Side-chain changes in a nanobody against a polymorphic toxin type 50 domain

The starting design was a 124-residue nanobody (VHH) that sat against its target, a polymorphic toxin type 50 domain-containing protein from Bacillota, using all three CDR loops and a stretch of framework. Every structure and binding effect described here was computed, and none was measured.

Target sequence: MLTGDADKLLDEFAATGTKVSEYKERVDFGQCIGKFYNIKTGLYEETTMGMITYGKNGAHIIPSNPNVY

Starting nanobody: DVQLVESGGGLVQPGGSLRLSCAYSGSTYRLRIVDWYRQAPGKERELVAGILLAAPGKADSTNYADSVKGRFTISRDSAKNTVYLQMNSLKPEDTAVYYCNAKAFTSSERYDYWGQGTQVTVSS

Numbering runs sequentially along each chain, with no antibody scheme. In CDR1, Arg30 formed a salt bridge with target Asp11, while Arg32 and Ile33 lay against target Tyr54. In CDR2, Leu52 also met that tyrosine, and Ala55 made a backbone hydrogen bond with target Ala15. Framework residues 61 to 63 reached target Lys19 and Glu22. In CDR3, Phe105 rested on target Tyr54, Gly58 and Ala59, Ser107 hydrogen-bonded to target Asp7, and Arg110 leaned on target Lys56.

Each step made one substitution in the incumbent, meaning the best design up to that point, and was judged against it.

The first step, R32K in CDR1, made predicted binding stronger. Lysine kept the positive charge and lay against target Ala14 and Tyr54, as arginine had. Elsewhere, binder Lys58 gained contact with target Thr16, and binder Asn63 lost its hydrogen bond to target Glu22. These contacts offered no clear reason for the gain. Lys32 was carried forward.

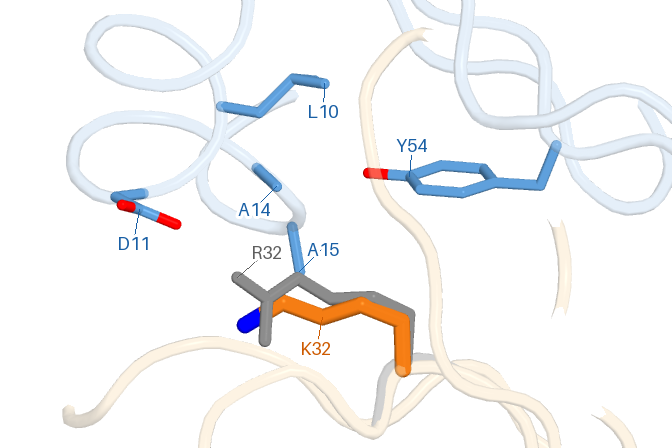
R32K near target Ala14, Ala15 and Tyr54, with the old side chain in gray, the new one in orange and target residues in blue. Throughout, dashed lines are the polar contacts of just the one model drawn; a bond that most other predictions lack is treated as absent in the text.

With S107R in CDR3, predicted binding was far weaker. Serine had sat against target Ala6 and hydrogen-bonded to Asp7, on a target helix. The arginine variant could not be placed on the target reliably, so its contacts could not be interpreted. A long side chain may have been hard to fit so near the helix. Ser107 stayed.

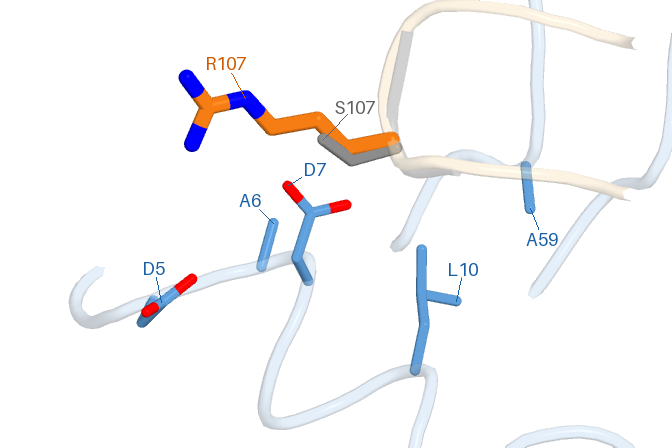
S107R with target Ala6, Asp7 and Leu10.

L52F in CDR2 strengthened predicted binding. Leucine had reached only target Tyr54, whereas phenylalanine also met Ala15 and Lys19. The broad ring probably covered more of the nonpolar surface offered by the alanine, the tyrosine and the lysine's hydrocarbon stem.

The surrounding interface shifted too. Binder Lys32 picked up target Ala15, binder Phe105 picked up target Gly55, and binder Asn63 regained its bond to target Glu22. In exchange, binder Ile33 left target Tyr54, and the hydrogen bonds from binder Asp35 and Thr62 to target Tyr23 and Lys19, respectively, disappeared. Phe52 joined Lys32 in the incumbent.

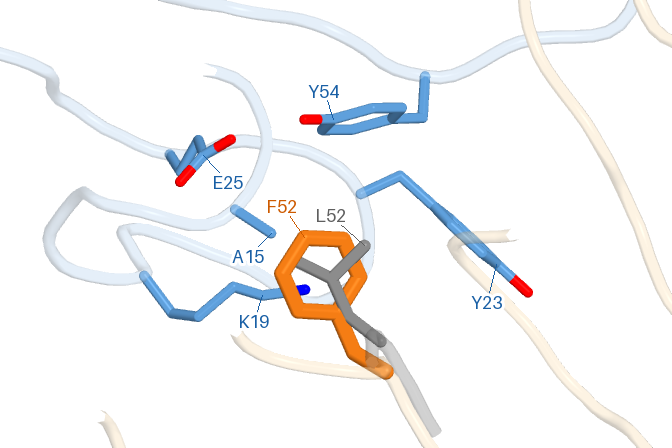
L52F among target Ala15, Lys19 and Tyr54.

Predicted binding became weaker with A55Y, also in CDR2. Both alanine and tyrosine made the backbone hydrogen bond with target Ala15 and touched Thr16, so the contacts did not account for the loss. The large ring found no new partner and may simply have been awkward beside this target loop. Alanine was retained.

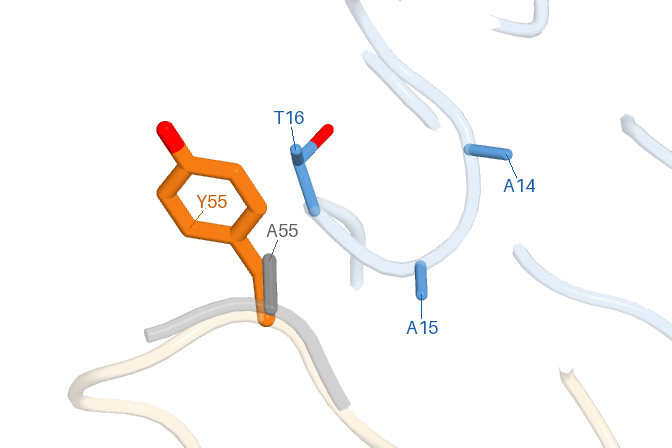
A55Y beside target Ala14, Ala15 and Thr16.

F52V left predicted binding far weaker. Valine lost the ring's contacts with target Ala15, Lys19 and Tyr54 and met Tyr23 instead, while binder Ser61 came against target Lys19. Taken with the leucine result, this suggested that being hydrophobic was not enough here: the side chain also needed the reach to span the patch. Phe52 remained.

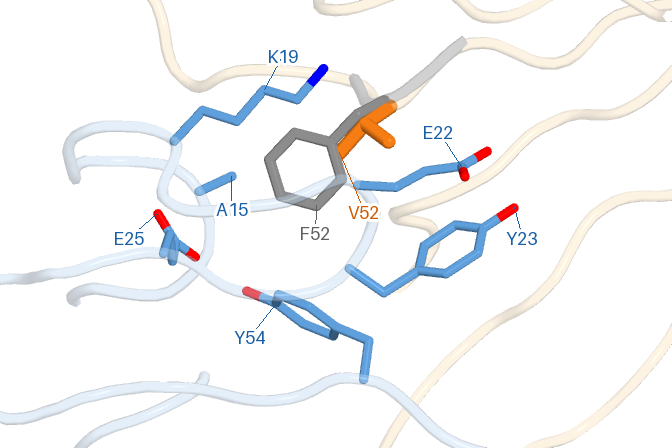
F52V with target Ala15, Lys19, Tyr23 and Tyr54.

S107R was then tried on the incumbent containing Phe52, and predicted binding was weaker. This time the model placed the arginine against target Ala6 and Asp7, with backbone hydrogen bonds to Asp7 and His60, and a salt bridge to Asp7 replacing serine's side-chain hydrogen bond. Those contacts looked attractive and did not explain the loss. An exposed salt bridge often yields little, and it may not have repaid the cost of accommodating so large and flexible a residue. Serine stayed.

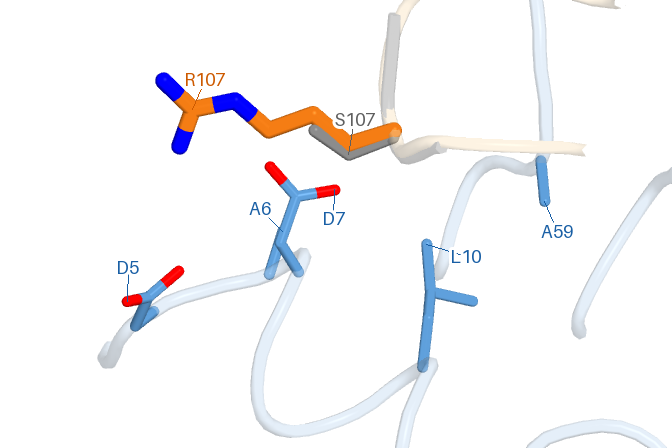
S107R alongside target Ala6, Asp7 and Ala59.

Y29N in CDR1 left predicted binding about the same. Tyrosine and asparagine each only grazed target Asp11, so the aromatic ring had apparently been contributing little to the interface. The incumbent kept Tyr29.

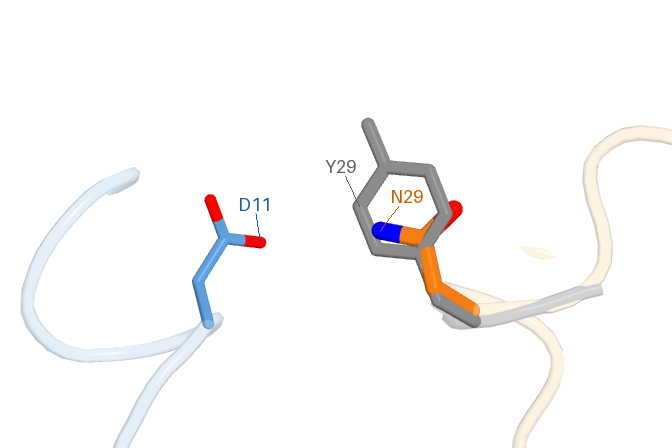
Y29N near target Asp11.

A54W in CDR2 gave stronger predicted binding. Alanine had hardly reached target Ala15, but tryptophan lay across Ala15, Gly17, Lys19 and Glu25. An indole can lie flat on exposed backbone and on the stems of charged side chains, which plausibly suited this junction of loop and strands.

Binder Lys58 also gained a hydrogen bond to the backbone of target Gly17. Binder Asn63 gained one to target Tyr23 while losing its packing against Glu22, and binder Phe52 gave up target Lys19, which the tryptophan now covered. The incumbent became the design with Lys32, Phe52 and Trp54.

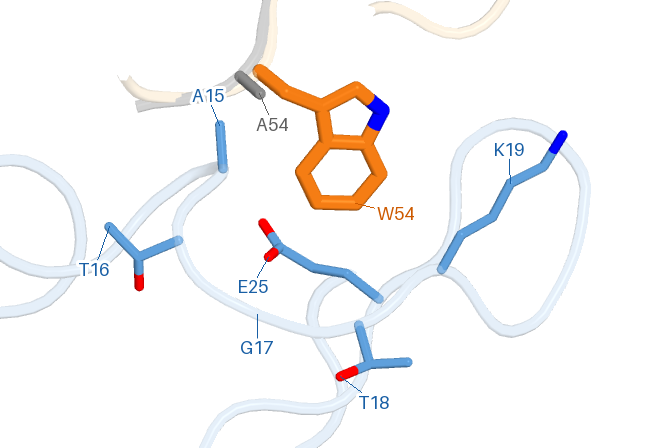
A54W with target Ala15, Gly17, Lys19 and Glu25.

After E109Y in CDR3, predicted binding was essentially unchanged. Glutamate had only skimmed target Asn57 and Gly58, and tyrosine did no more. Adding a ring seemed to achieve little where it found no surface to settle on, and Glu109 was kept.

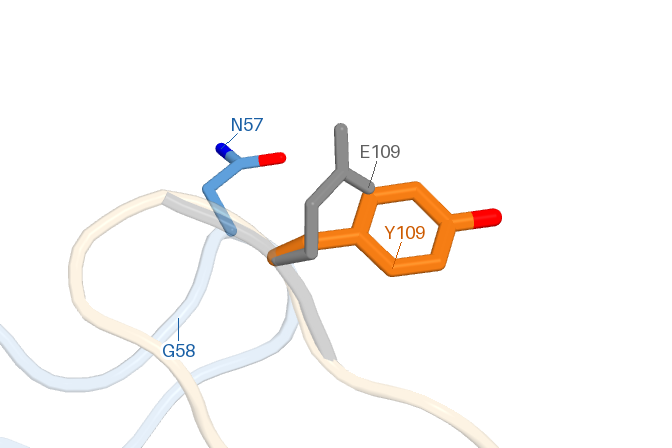
E109Y near target Asn57 and Gly58.

K32R, which restored the original CDR1 residue, made no real difference to predicted binding. Arginine held on to target Ala15 and Tyr54 but lost Ala14. Lysine's earlier advantage was therefore not seen with Phe52 and Trp54 present, suggesting that it depended on the surrounding design. Lys32 stayed in the incumbent.

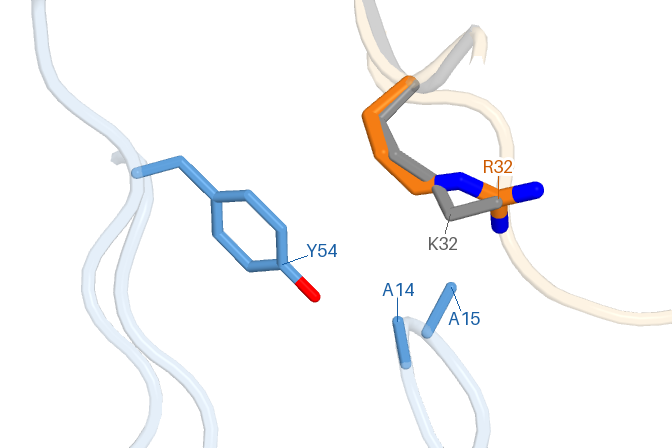
K32R with target Ala14, Ala15 and Tyr54.

Predicted binding held roughly level with A55G. Glycine lost the contact with target Thr16 but preserved the hydrogen bond with Ala15, which needs only the main chain. Since tyrosine had fared worse here, the position appeared to suit a small residue, with alanine's methyl group optional. The substitution was not adopted.

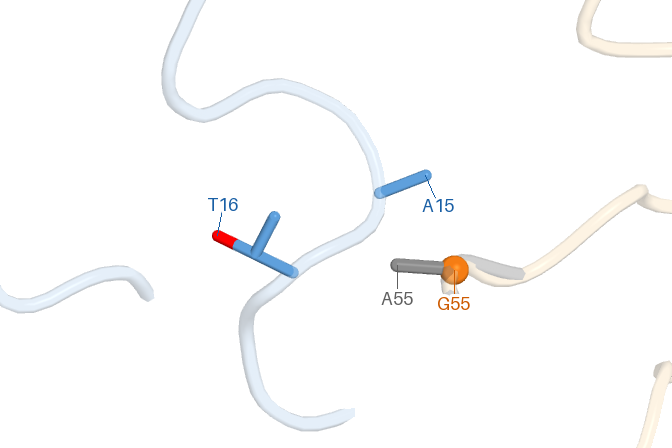
A55G beside target Ala15 and Thr16.

K58Q in CDR2 produced similar predicted binding. Glutamine, also a hydrogen-bond donor, kept the bond to the backbone of target Gly17 and dropped the contact with Thr16. Neither that contact nor the positive charge seemed essential. The binder retained Lys58.

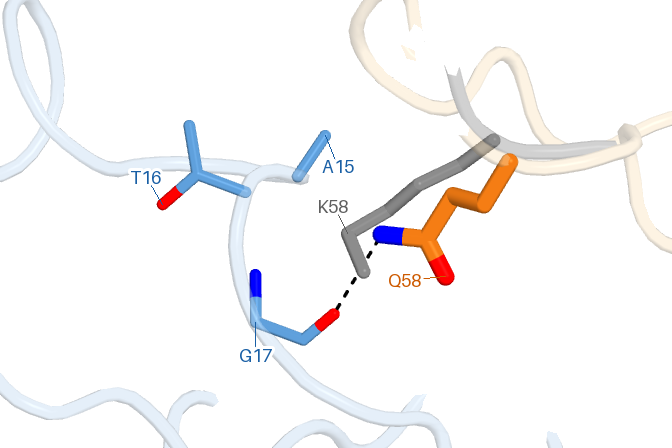
K58Q with target Ala15, Thr16 and Gly17.

F105T in CDR3 made predicted binding far weaker. Phenylalanine had spread over target Tyr54, Gly55, Gly58 and Ala59, and threonine reached only Gly58. A new contact between binder Ser61 and target Lys19 did not compensate. Glycines and alanine leave a shallow surface that a flat ring can approach closely, and a short polar side chain probably left it uncovered. Phe105 stayed.

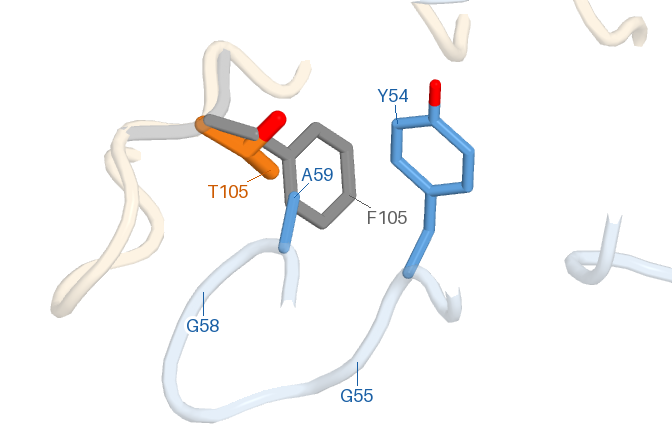
F105T with target Tyr54, Gly55, Gly58 and Ala59.

For Y29F, predicted binding scarcely moved. Removing the hydroxyl left the same faint contact with target Asp11. As with asparagine, the result fitted a position on the rim of the interface, and Tyr29 remained.

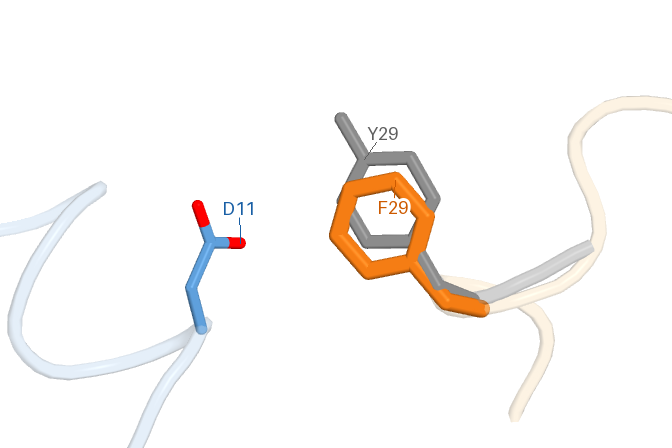
Y29F near target Asp11.

Far weaker predicted binding followed F105P. Proline still touched target Tyr54, Gly58 and Ala59, losing only Gly55. Binder Ser107 and Glu109 gained backbone hydrogen bonds to target His60 and Asn57, respectively, while binder Lys32 lost target Tyr54 and binder Trp54 lost target Gly17.

Touching most of the same residues was evidently not equivalent to covering them. Proline may have altered the loop's shape, but what it shared with threonine was the absence of a broad aromatic face, the simplest inference from both results. The incumbent kept Phe105.

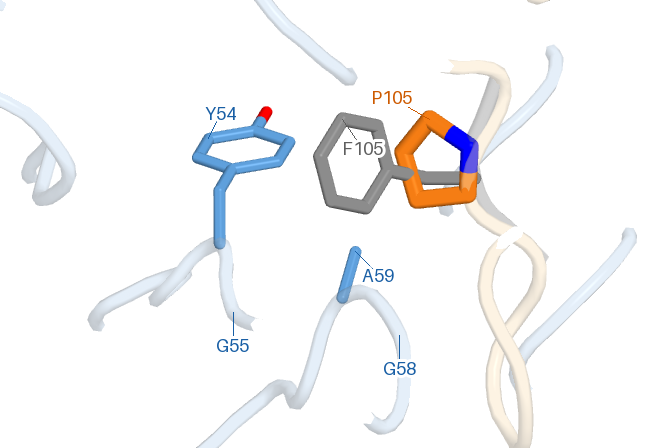
F105P with target Tyr54, Gly55, Gly58 and Ala59.

S107A had little effect on predicted binding. Alanine kept the contact with target Ala6 and the backbone hydrogen bond to Asp7, but could not make serine's side-chain bond. That bond therefore appeared dispensable, perhaps because water serves an exposed aspartate about as well. Serine was left in place.

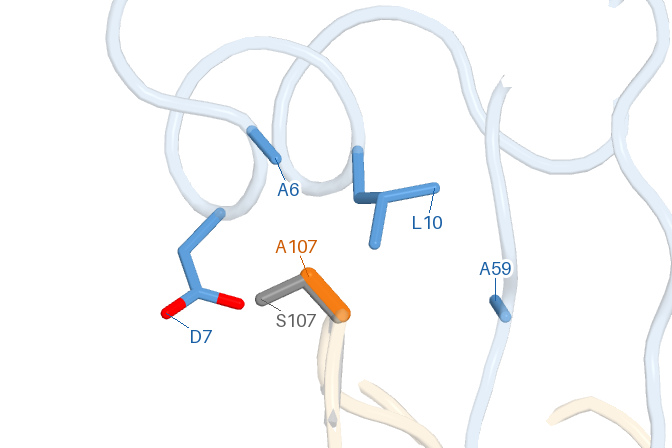
S107A with target Ala6, Asp7 and Leu10.

With S107T, predicted binding was comparable to the incumbent's. Threonine preserved serine's hydrogen bonding and its contact with target Ala6, and added packing against Asp7 and Leu10, while binder Phe105 lost target Gly55. Serine, alanine and threonine thus performed alike and arginine did worse, pointing to size as the likely constraint. Ser107 stayed.

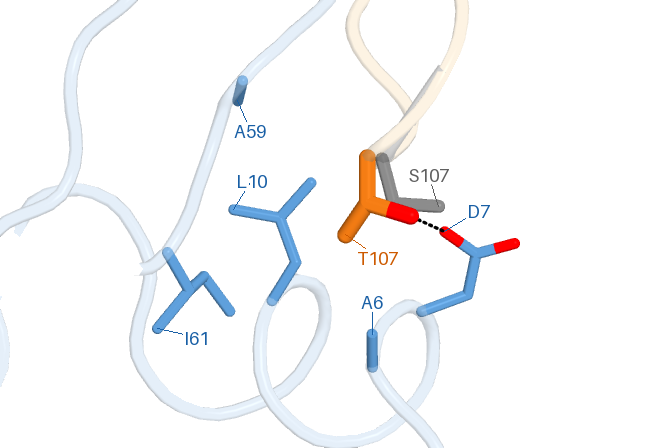
S107T with target Ala6, Asp7 and Leu10.

T106L in CDR3 neither strengthened nor weakened predicted binding appreciably. The backbone hydrogen bond with target Ala59 survived, leucine added a contact with target Asp7, and binder Glu109 gained a backbone bond with target Asn57. A hydrocarbon side chain is an indifferent partner for aspartate, and this position seemed to work mainly through its main chain. Thr106 was retained.

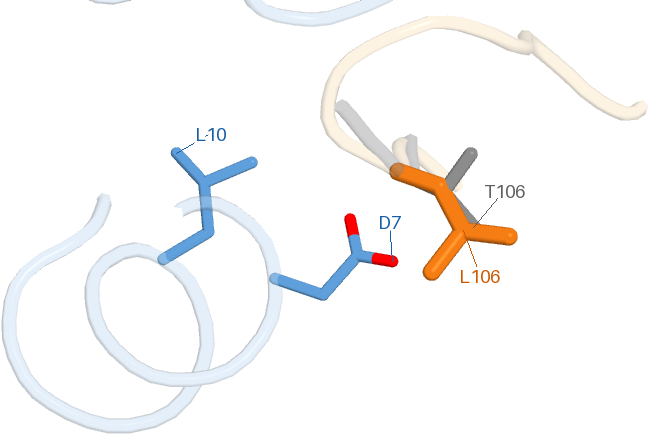
T106L near target Asp7 and Leu10.

R110D in CDR3 weakened predicted binding. Like arginine, aspartate lay against target Lys56, and it added a hydrogen bond to the backbone of Asn57, while binder Asn63 lost its bond to target Tyr23. A negative charge beside a lysine might have been expected to help. Arginine's longer stem may have fitted better, or the distant lost bond may have mattered, but the contacts did not settle it. Arg110 stayed.

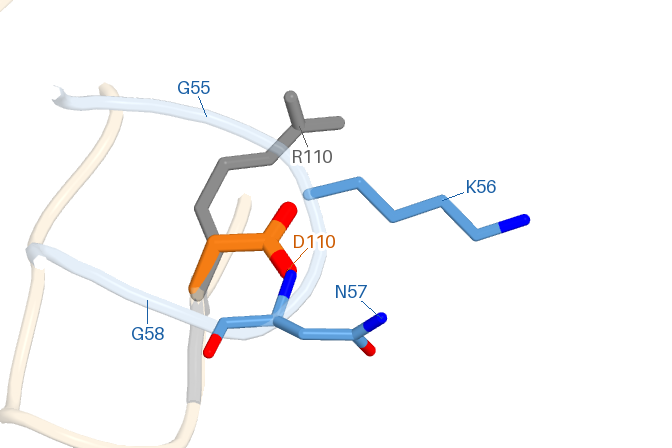
R110D with target Lys56, Asn57 and Gly58.

The best design overall carried R32K, L52F and A54W. Its predicted binding was far stronger than the starting design's, and its interface was modelled with confidence.

Final nanobody: DVQLVESGGGLVQPGGSLRLSCAYSGSTYRLKIVDWYRQAPGKERELVAGIFLWAPGKADSTNYADSVKGRFTISRDSAKNTVYLQMNSLKPEDTAVYYCNAKAFTSSERYDYWGQGTQVTVSS

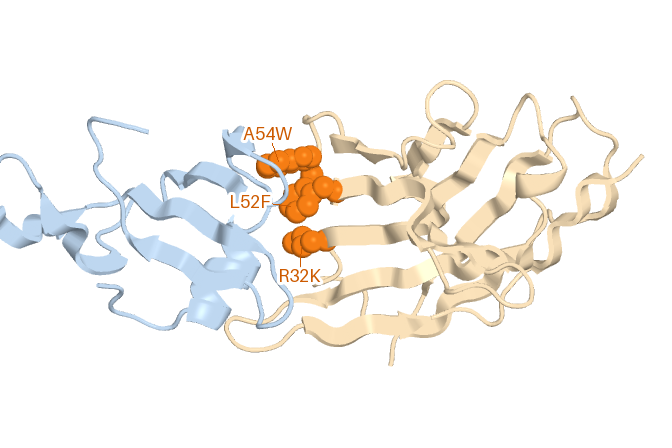
The whole final complex, with the target in pale blue, the binder in pale orange and the side chains that differ from the start as orange spheres.

For this target, the predictions favored broad aromatic side chains at three binder positions: Phe52 over target Ala15 and Tyr54, Trp54 across target Ala15, Gly17, Lys19 and Glu25, and Phe105 over target Tyr54, Gly55, Gly58 and Ala59. They favored small residues where the binder's backbone bonded to target Ala15 and Asp7, namely alanine or glycine at 55 and serine, alanine or threonine at 107.

Either lysine or arginine served at binder position 32 in the final setting, as did lysine or glutamine at 58, and positions 29, 106 and 109 tolerated the changes tried. Binder Arg30, Ile33 and Asn63 also met the target in the final model, but were never substituted, so their preferences remained unknown.

The predictions argued against shrinking the binder's side chains at 52 or 105, placing tyrosine at 55 or arginine at 107, and replacing Arg110 with aspartate. On the whole they favored covering the target's shallow surfaces with rings over adding charges opposite its Asp7 or Lys56.